Fitting an antibody to a GIY-YIG domain

The site on this GIY-YIG domain-containing protein from Bacteroidota poses a mixed chemical problem. Its strands expose aromatic and aliphatic side chains, while charged groups line the edges. An antibody must cover the greasy middle without stranding those charges away from water or a partner. The structures and binding changes described here are all computed from modelled interfaces, not measured.

Target sequence: MTGFFVYILISSRDSSFYIGQTNNLDDRLKRHNSGHEKYTRNKGPWNIFWYTKVPSRSEAMKLERKLKNVKSRARIIAFVEQNRSVGPAA

Starting antibody Fv: VH: QVQLVQSGAEVKKPGSSVKVSCKTSGGTFIIIIVNWVRQAPGQGPEWMGRVNISSGITNYAQKFQGRITITADKSTSTAYMELSSLTSEDTAIYYCARPEGRFPFGALGYWGQGTLVTVSS VL: QSVLTQPPSASGTPGQRVTISCSGSSSNIGLFGVNWYQHLPGTAPKLLMSSNNKRQSGVPARFSGSKSGTSASLAISGLRSEDEADYYCASADLNKLATVFGGGTKLTVL

Predicted complex (target, then binder):
């Protein structure tokens, strides 16, 4: 199923975060773990740390930018904790 | 509603392997993560590992590295946990469980019924 | 050895308040908080609390939770005989990329 998604990955190698957006979350995760993505190459395996579906590509890009501008691991984790209890996104 | 249904109880000899299945259904989550937790008599729960059903990506607890293999079949929405080189210390109830919400590392809100594995000679 | 530390037992009489502690570290409870499970013999564990103090559906208000730094607490007020169970704390752990559990607390209602 396609849609608009924002996601956070965590590296098994060094616990670093990667933030992205996609219209196909499953396919994108496979690409990150196959070494086809420049910024995540050599830090796999990558795990989904958090994700959400959003109503549009514009909203996905907006949320992705917001999350990337958070330069603190503690703030990323706090965001995830504040947003973890919601069921599947519309 | 999320459901997890596990395979039946097993009796195994030391040195052998066991493979427990966990078929999951329900919910509208795009990413399905199945965790494996066991509990031996008189012991607290032990997290063994997890798998992303779609990608097959796993994480294993260090204690079980080298003996555990967790796999998934996306087409049947089924996860499998295989534990090799069994000893009597592996006698336990084995559970599969899924996190609630969008946080795959989060609280395990949905649990299978458990699979008793007894290891005896 | 369990990653999170709980007292092995606790007890109280009906109507009393009982508190169960859970001690962790900066890589688990300090970052992610705590989840609490109730485990009755012959059944699967049941999630009681997530995110320190968020009661799950159907959990009575007499169950409450708190977190301070790397430690957490589950409190049961108005203790009832049906509260007799094993109670486990759990958290995510950033360094292990795992779920970590306490060793459990056996609650006896006298």
């Amino acid at each position: 199923m396609t849609g608009f998604f924002v996601y956070i990955l965590i590296s098994s190698r060094d616990s670093s975060f990667y933030i992205g957006q996609t219209n196909n979350l499953d396919d994108r995760l496979k690409r990150h773990n196959s070494g086809h993505e420049k910024y995540t190459r050599n830090k796999g395996p990558w795990n989904i740390f958090w994700y959400t579906k959003v109503p549009s590509r514009s909203e996905a890009m907006k949320l992705e930018r917001k999350l990337k501008n958070v330069k603190s691991r503690a703030r990323i984790i706090a965001f995830v904790e504040q947003n973890r209890s919601v069921g599947p996104a519309a | 509603q999320v459901q997890l249904v596990q395979s039946g109880a097993e009796v195994k000899k030391p040195g052998s392997s066991v493979k427990v299945s966990c078929k999951t259904s329900g919910g509208t989550f795009i990413i399905i993560i199945v965790n494996w937790v066991r509990q031996a008599p008189g012991q607290g729960p032990e997290w063994m590992g997890r798998v992303n059903i779609s990608s097959g990506i796993t994480n294993y607890a260090q204690k079980f590295q080298g003996r555990i293999t967790i796999t998934a079949d996306k087409s049947t929405s089924t996860a499998y946990m295989e534990l090799s080189s069994l000893t009597s210390e592996d006698t336990a109830i084995y559970y599969c469980a899924r996190p609630e919400g969008r946080f795959p590392f989060g609280a395990l809100g949905y649990w299978g019924q458990g699979t008793l594995v007894t290891v005896s000679s | 050895q369990s990653v999170l530390t709980q007292p092995p037992s606790a007890s109280g009489t009906p109507g009393q308040r009982v508190t169960i502690s859970c001690s962790g570290s900066s890589s688990n409870i300090g970052l992610f908080g705590v989840n609490w499970y109730q485990h009755l013999p012959g059944t699967a564990p049941k999630l009681l609390m997530s995110s320190n103090n968020k009661r799950q559906s159907g959990v009575p208000a007499r169950f409450s939770g708190s977190k301070s730094g790397t430690s957490a607490s589950l409190a049961i007020s108005g203790l009832r005989s049906e509260d007799e169970a094993d109670y486990y704390c759990a958290s995510a752990d950033l360094n292990k990329l795992a779920t970590v559990f306490g060793g459990g607390t056996k609650l006896t209602v006298l």

H: and L: mark the antibody's heavy and light chains, and unprefixed residues belong to the target. Numbering is sequential along each chain.

At the start, H:Phe103, H:Phe105 and L:Phe32 surround Phe49, while CDR-H1 covers Phe5, Leu25 and Tyr51. Each round mutates the best design so far, called the incumbent, and mutations carry forward only if the variant beats it.

1. Q: Will L:L31M and L:L94Y let the binder engage the target more strongly? A: No, less strongly, the model predicts. L:Leu31 in CDR-L1 rests on Ile77, and L:Leu94 in CDR-L3 grazes Ile10, Ser15, Arg73 and Ile77. The variant cannot be placed reliably, so there are no new contacts to explain the loss.

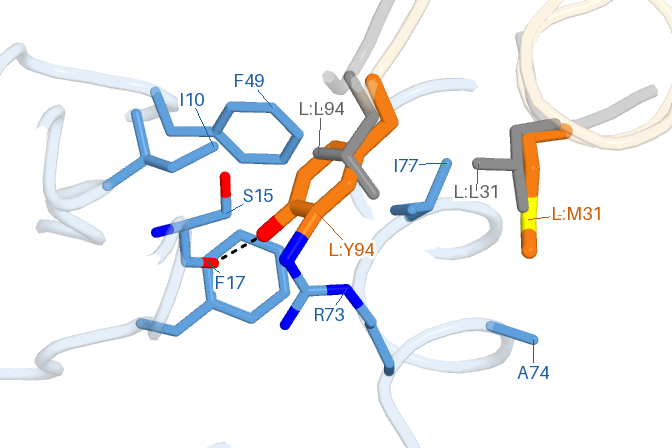
L:L94Y and L:L31M near Ile10, Phe49 and Ile77, with old side chains gray, new ones orange and target residues blue. In every panel, a dashed line is a polar contact in that particular model; some don't hold up in repeat predictions, and the text doesn't count them.

2. Q: I only have budget for variants that improve binding. Does H:N52Q with H:R102G qualify? A: It qualifies; predicted binding rises sharply, and this becomes the incumbent. In CDR-H2, H:Gln52 stays peripheral, like the asparagine. In CDR-H3, glycine gives up arginine's packing against Tyr51, Thr52 and Val86 and its hydrogen bond to Thr52. Elsewhere, backbone hydrogen bonds link H:Ile30 to Tyr51 and L:Leu94 to Ser15, and that leucine reaches Phe49, though H:Ile57 and H:Phe105 lose some packing. The loops may be settling more comfortably, but neither mutation can claim the credit alone.

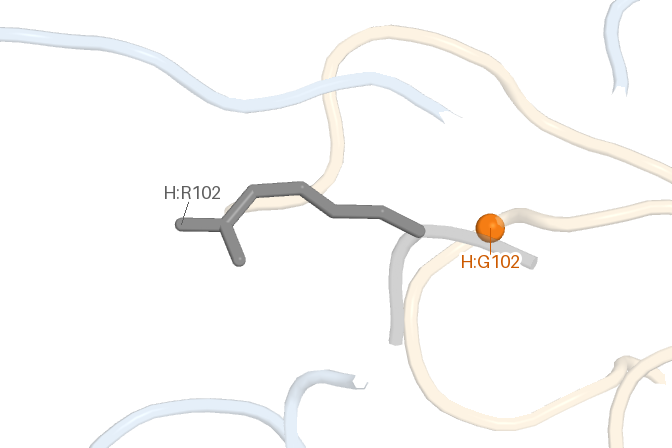
H:R102G, with the old binder laid onto the new pose.

3. Q: Are H:G106N and L:S51Y tolerated without loss of affinity? A: No, much of the predicted affinity is lost. Position H:106 in CDR-H3 only brushes Arg84 before and after, while L:Tyr51 in CDR-L2 presses against Glu81, which serine merely skims. Crowding a carboxylate or losing glycine's flexibility could be costly, but the contacts do not settle it.

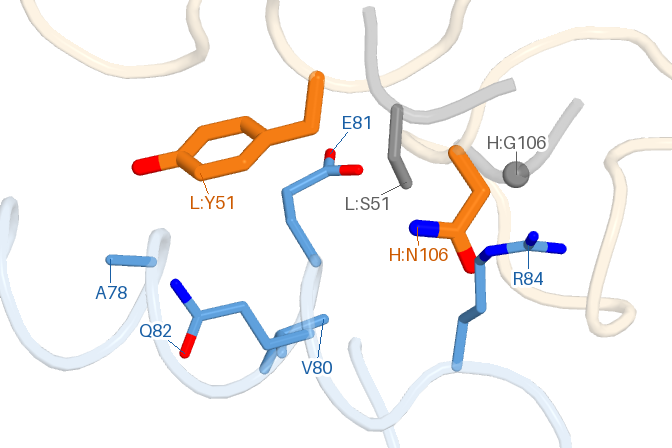
L:S51Y and H:G106N near Val80, Glu81 and Arg84.

4. Q: How does H:I31A with H:I57T compare with the incumbent in affinity? A: It falls far short in the model. H:Ile31 in CDR-H1 nestles against Leu25 and Tyr51, with a backbone hydrogen bond to the latter. Alanine keeps only glancing contact, although H:Ile30 picks up Leu25. Position H:57 in CDR-H2 is marginal either way, so lost hydrophobic bulk at H:31 seems the likelier cause.

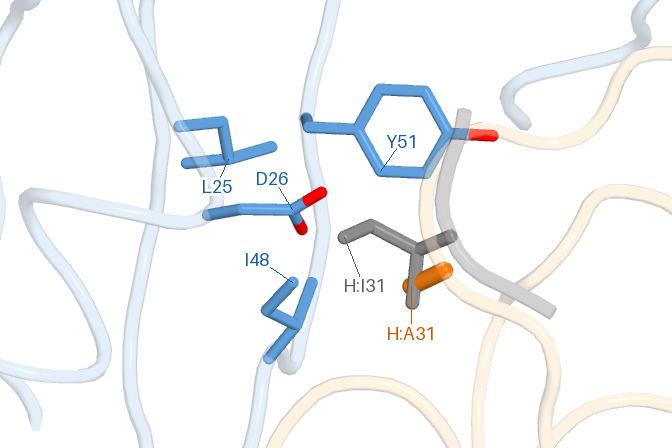
H:I31A beside Leu25, Ile48 and Tyr51.

5. Q: I'm worried H:F105K and L:F32Y might wreck binding. Should I be? A: Yes, binding is predicted to worsen greatly. Both phenylalanines lean on Phe49, with H:Phe105 also covering Ile10 and L:Phe32 meeting Ile77 and Glu81. The variant yields no trustworthy arrangement. Lysine's charge would plausibly suit this oily patch poorly, but the added tyrosine hydroxyl may also matter.

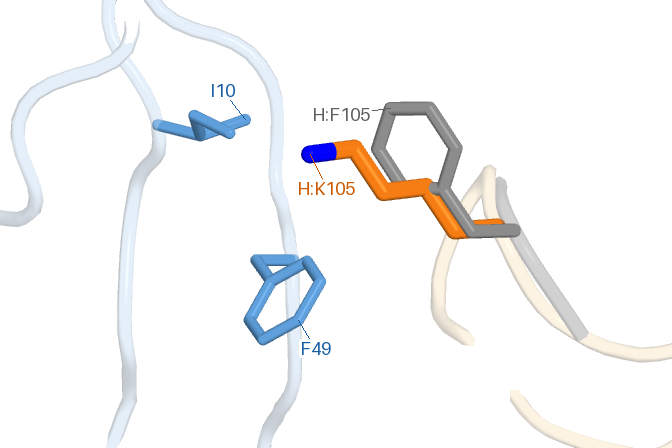
H:F105K near Ile10 and Phe49, with the variant laid onto the earlier design's pose.

6. Q: Will H:Y110F and L:L31R strengthen the binder's hold? A: No, the computed hold is far weaker. In CDR-H3, H:Phe110 lacks the tyrosine's contact with Pro88. L:Arg31 replaces a light touch on Ile77 with a positive charge close to Arg73, which suggests repulsion.

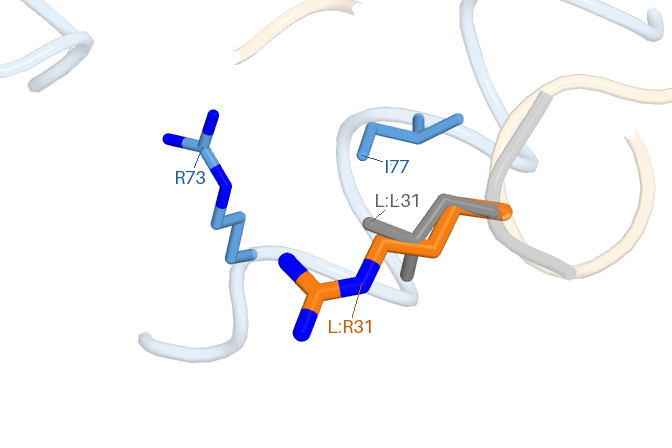
L:L31R beside Arg73 and Ile77.

7. Q: If only improvements make the budget, does H:Y110R with L:F32H qualify? A: It doesn't; predicted binding is flat. L:His32 keeps Ile77 but lets go of Phe49 and Glu81, and H:Ile31 and H:Phe103 shed some packing. H:Arg110 also loses Pro88. That contact thus looks dispensable, which points toward L:Arg31 as the trouble in round 6.

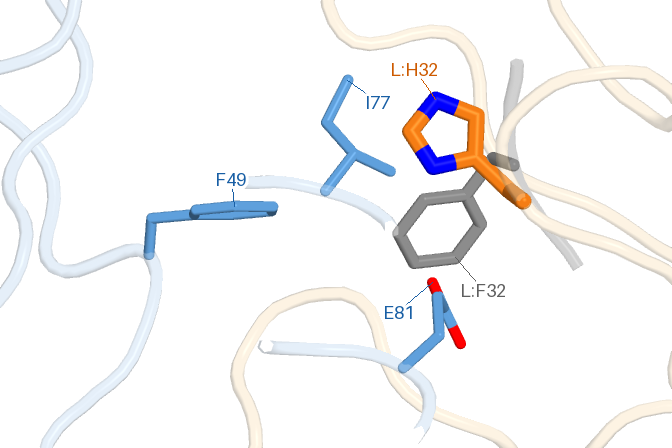
L:F32H with Phe49, Ile77 and Glu81.

8. Q: Can the binder take H:G102A and L:N35F without losing affinity? A: No, modelled affinity drops steeply. H:Ala102 grazes Arg84 and Val86 instead of Tyr51. In CDR-L1, L:Phe35 loses asparagine's faint contact with Arg84, and elsewhere L:Leu94 leaves Phe49. These small shifts hardly explain so large a loss, though the bulky ring might disturb the antibody's own loops.

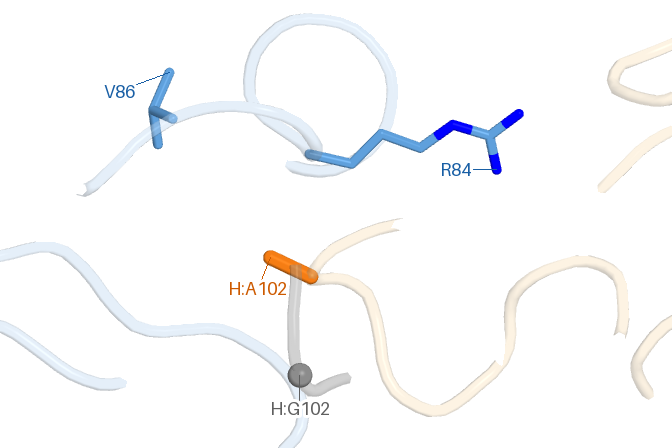
H:G102A near Arg84 and Val86.

9. Q: How does the affinity of L:S50G with L:L94I measure up to the incumbent's? A: It is predicted to fall short. Framework position L:50 loses only a passing touch on Arg84. L:Ile94 retains Ile10 and the backbone bond to Ser15 but misses leucine's contacts with Phe49 and Ile77. Branching nearer the backbone may give it a poorer shape for spanning this patch.

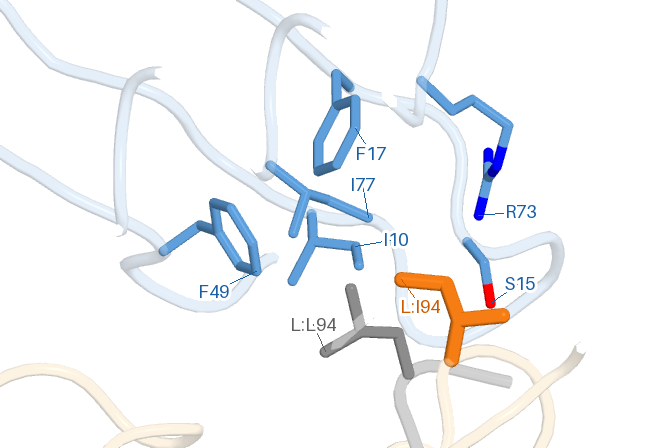
L:L94I among Ile10, Ser15, Phe49 and Ile77.

10. Q: Should I worry that H:I30T and L:N95R will wreck binding? A: No, they seem to leave predicted binding alone. H:Thr30 in CDR-H1 loses Met1 but preserves Phe5, Tyr51 and the backbone hydrogen bond, perhaps because threonine branches as isoleucine does. In CDR-L3, L:Arg95 skims Ser15 and no longer brushes Arg73.

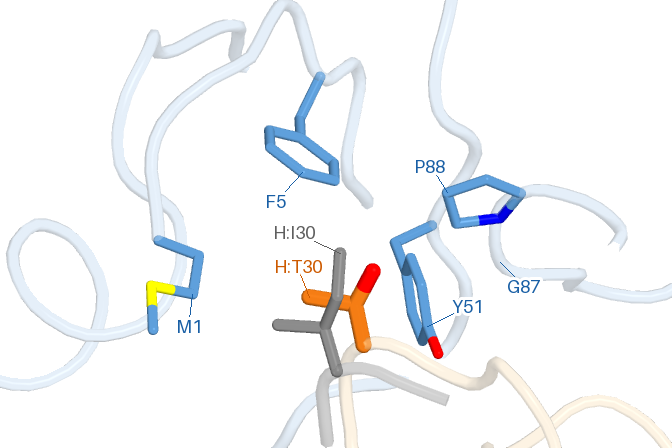
H:I30T near Met1, Phe5 and Tyr51.

11. Q: Will H:F29Y and L:K54S make the binder engage more strongly? A: No, about as strongly in the model. H:Tyr29 in CDR-H1 leaves Gly87 and Pro88 for a slight contact with Tyr51. L:Ser54 in CDR-L2 drops lysine's loose association with Glu81 and Gln82. Neither set of contacts appears essential.

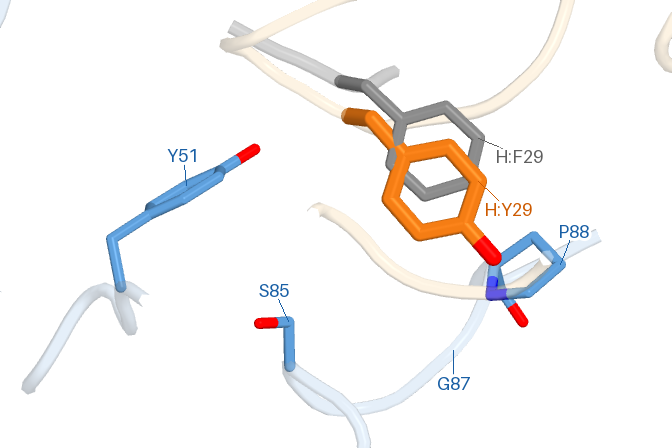
H:F29Y with Tyr51, Gly87 and Pro88.

12. Q: I can only pay for tighter binders. Does H:I33F with L:L94D qualify? A: It doesn't; computed binding goes far down. Position H:33 in CDR-H1 just reaches Ile48 with either side chain. L:Asp94 keeps the Ser15 bond and gains a salt bridge to Arg73, but abandons Ile10, Phe49 and Ile77. The ion pair probably cannot repay that lost hydrophobic burial.

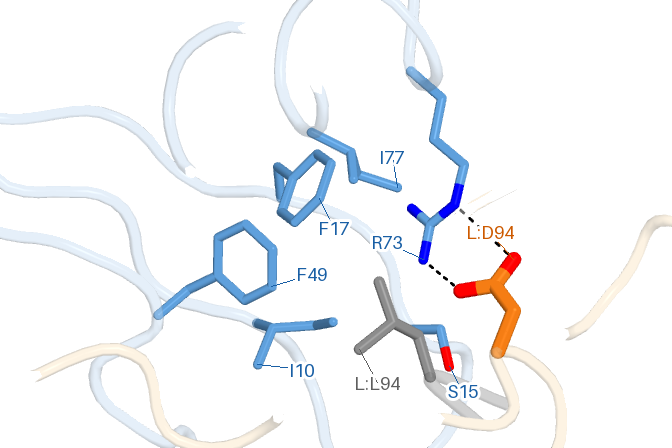
L:L94D among Ile10, Phe49, Arg73 and Ile77.

13. Q: Are H:G102L and L:G33A tolerated without loss of affinity? A: Yes, with predicted affinity about unchanged. H:Leu102 adds packing against Tyr51, Thr52 and Ser85, and L:Ala33 in CDR-L1 keeps the backbone bond to Glu81. H:Ile57 regains Asn33, but L:Leu94 loses Phe49 and its Ser15 bond, so gains and losses may cancel. Size at H:102 alone therefore cannot explain rounds 2 and 8.

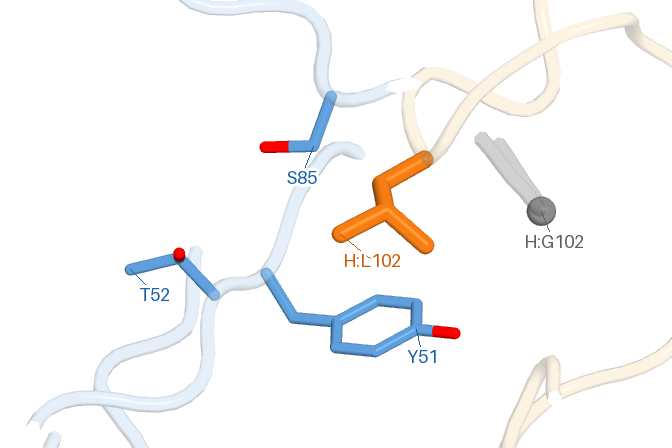
H:G102L beside Tyr51, Thr52 and Ser85.

14. Q: How does H:I30T paired with L:N95S compare with the incumbent? A: Its expected affinity falls short. H:Thr30 keeps isoleucine's contacts, and L:Ser95 grazes Ser15 but not Arg73. L:Leu94 slips off Ile77, while H:Lys74 is no longer near the like-charged Lys30. This variant differs from round 10 only at L:95, so serine seems to serve less well than arginine there, perhaps through its effect on the neighbouring leucine.

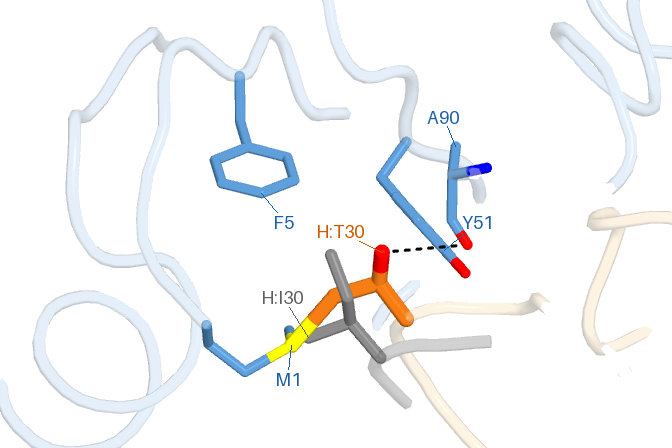
H:I30T with Met1, Phe5, Tyr51 and Ala90.

15. Q: I'm uneasy about what H:I31V and H:F103R might do to binding. Should I be? A: Yes, binding is predicted to worsen. H:Val31 trades Leu25 for Ile48 and loses the backbone bond to Tyr51. In CDR-H3, H:Arg103 forms a salt bridge with Glu81 and bonds to its backbone, but leaves Phe49 and sits against positive Arg84. L:Leu94 also loses Phe49. Uncovering that ring may outweigh the gains, which include an H:Gly102 bond to Ser85 and H:Phe105 contact with Asn47.

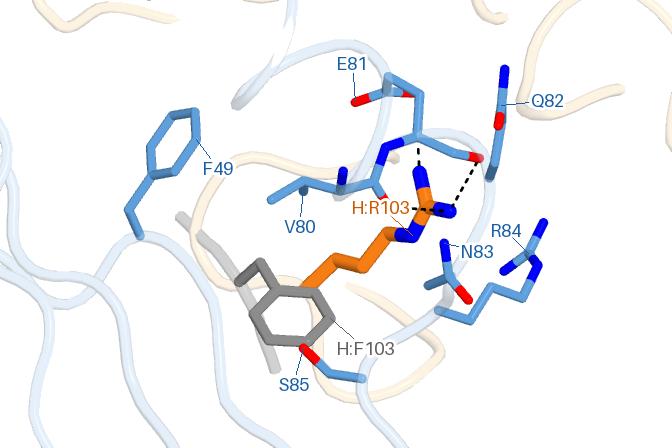
H:F103R near Phe49, Glu81 and Arg84.

16. Q: Will H:F103Y and H:P104L let the binder engage the target more strongly? A: Yes, more strongly by prediction, and this becomes the incumbent. H:Tyr103 keeps Phe49, exchanges Arg84 for Trp50, Val80 and Glu81, and hydrogen bonds to Glu81. H:Leu104 also holds Phe49, shifts from Ile48 to Asn47, and bonds backbone to backbone with Phe49, plausibly using the amide hydrogen that proline lacks. H:Ile57 gains Pro45, and L:Leu94 swaps Ile77 for Phe17. Either mutation, or both, could be responsible.

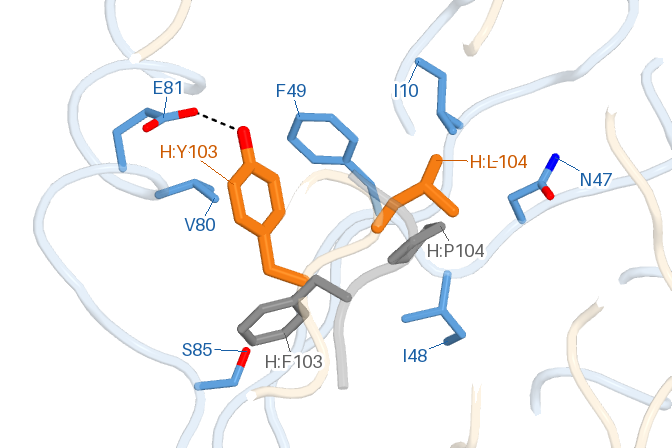
H:F103Y and H:P104L among Asn47, Phe49, Val80 and Glu81.

The best design overall comes from round 16 and carries H:N52Q, H:R102G, H:F103Y and H:P104L. It is predicted to bind far better than the start, with moderate confidence in the modelled interface.

Final sequence: VH: QVQLVQSGAEVKKPGSSVKVSCKTSGGTFIIIIVNWVRQAPGQGPEWMGRVQISSGITNYAQKFQGRITITADKSTSTAYMELSSLTSEDTAIYYCARPEGGYLFGALGYWGQGTLVTVSS VL: QSVLTQPPSASGTPGQRVTISCSGSSSNIGLFGVNWYQHLPGTAPKLLMSSNNKRQSGVPARFSGSKSGTSASLAISGLRSEDEADYYCASADLNKLATVFGGGTKLTVL

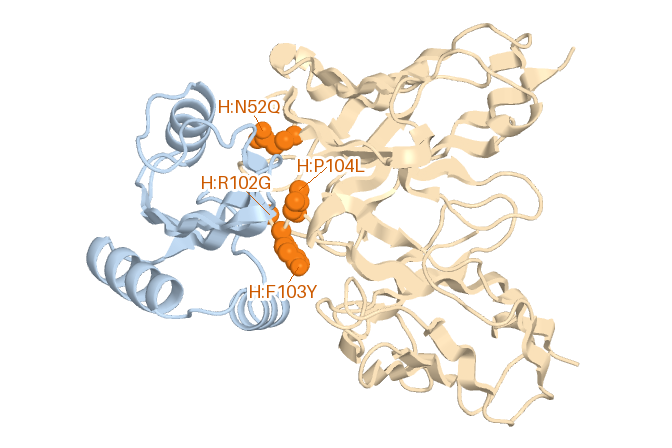
The whole final complex, with the target pale blue, the binder pale orange and side chains that differ from the start as orange spheres.

What the predictions favor is hydrophobic cover around Phe49, supplied by H:Tyr103, H:Leu104, H:Phe105, L:Phe32 and L:Leu94, with H:Ile31 holding a second patch at Leu25 and Tyr51. Because the mutations come in pairs, preferences at single positions remain inferences. They point to aromatics at H:103 and H:105, isoleucine at H:31, and leucine at H:104 and L:94. Hydrogen bonds to Glu81 and to the strand backbone look most useful when the packing survives alongside them. There is more latitude at H:29, H:30, H:110 and L:32, and H:102 accommodates glycine or leucine.

The predictions argue against shrinking H:Ile31, reshaping L:Leu94, bringing positive charge close to Arg73 or Arg84, and trading central hydrophobic contacts for a charged side chain, even one that makes a salt bridge.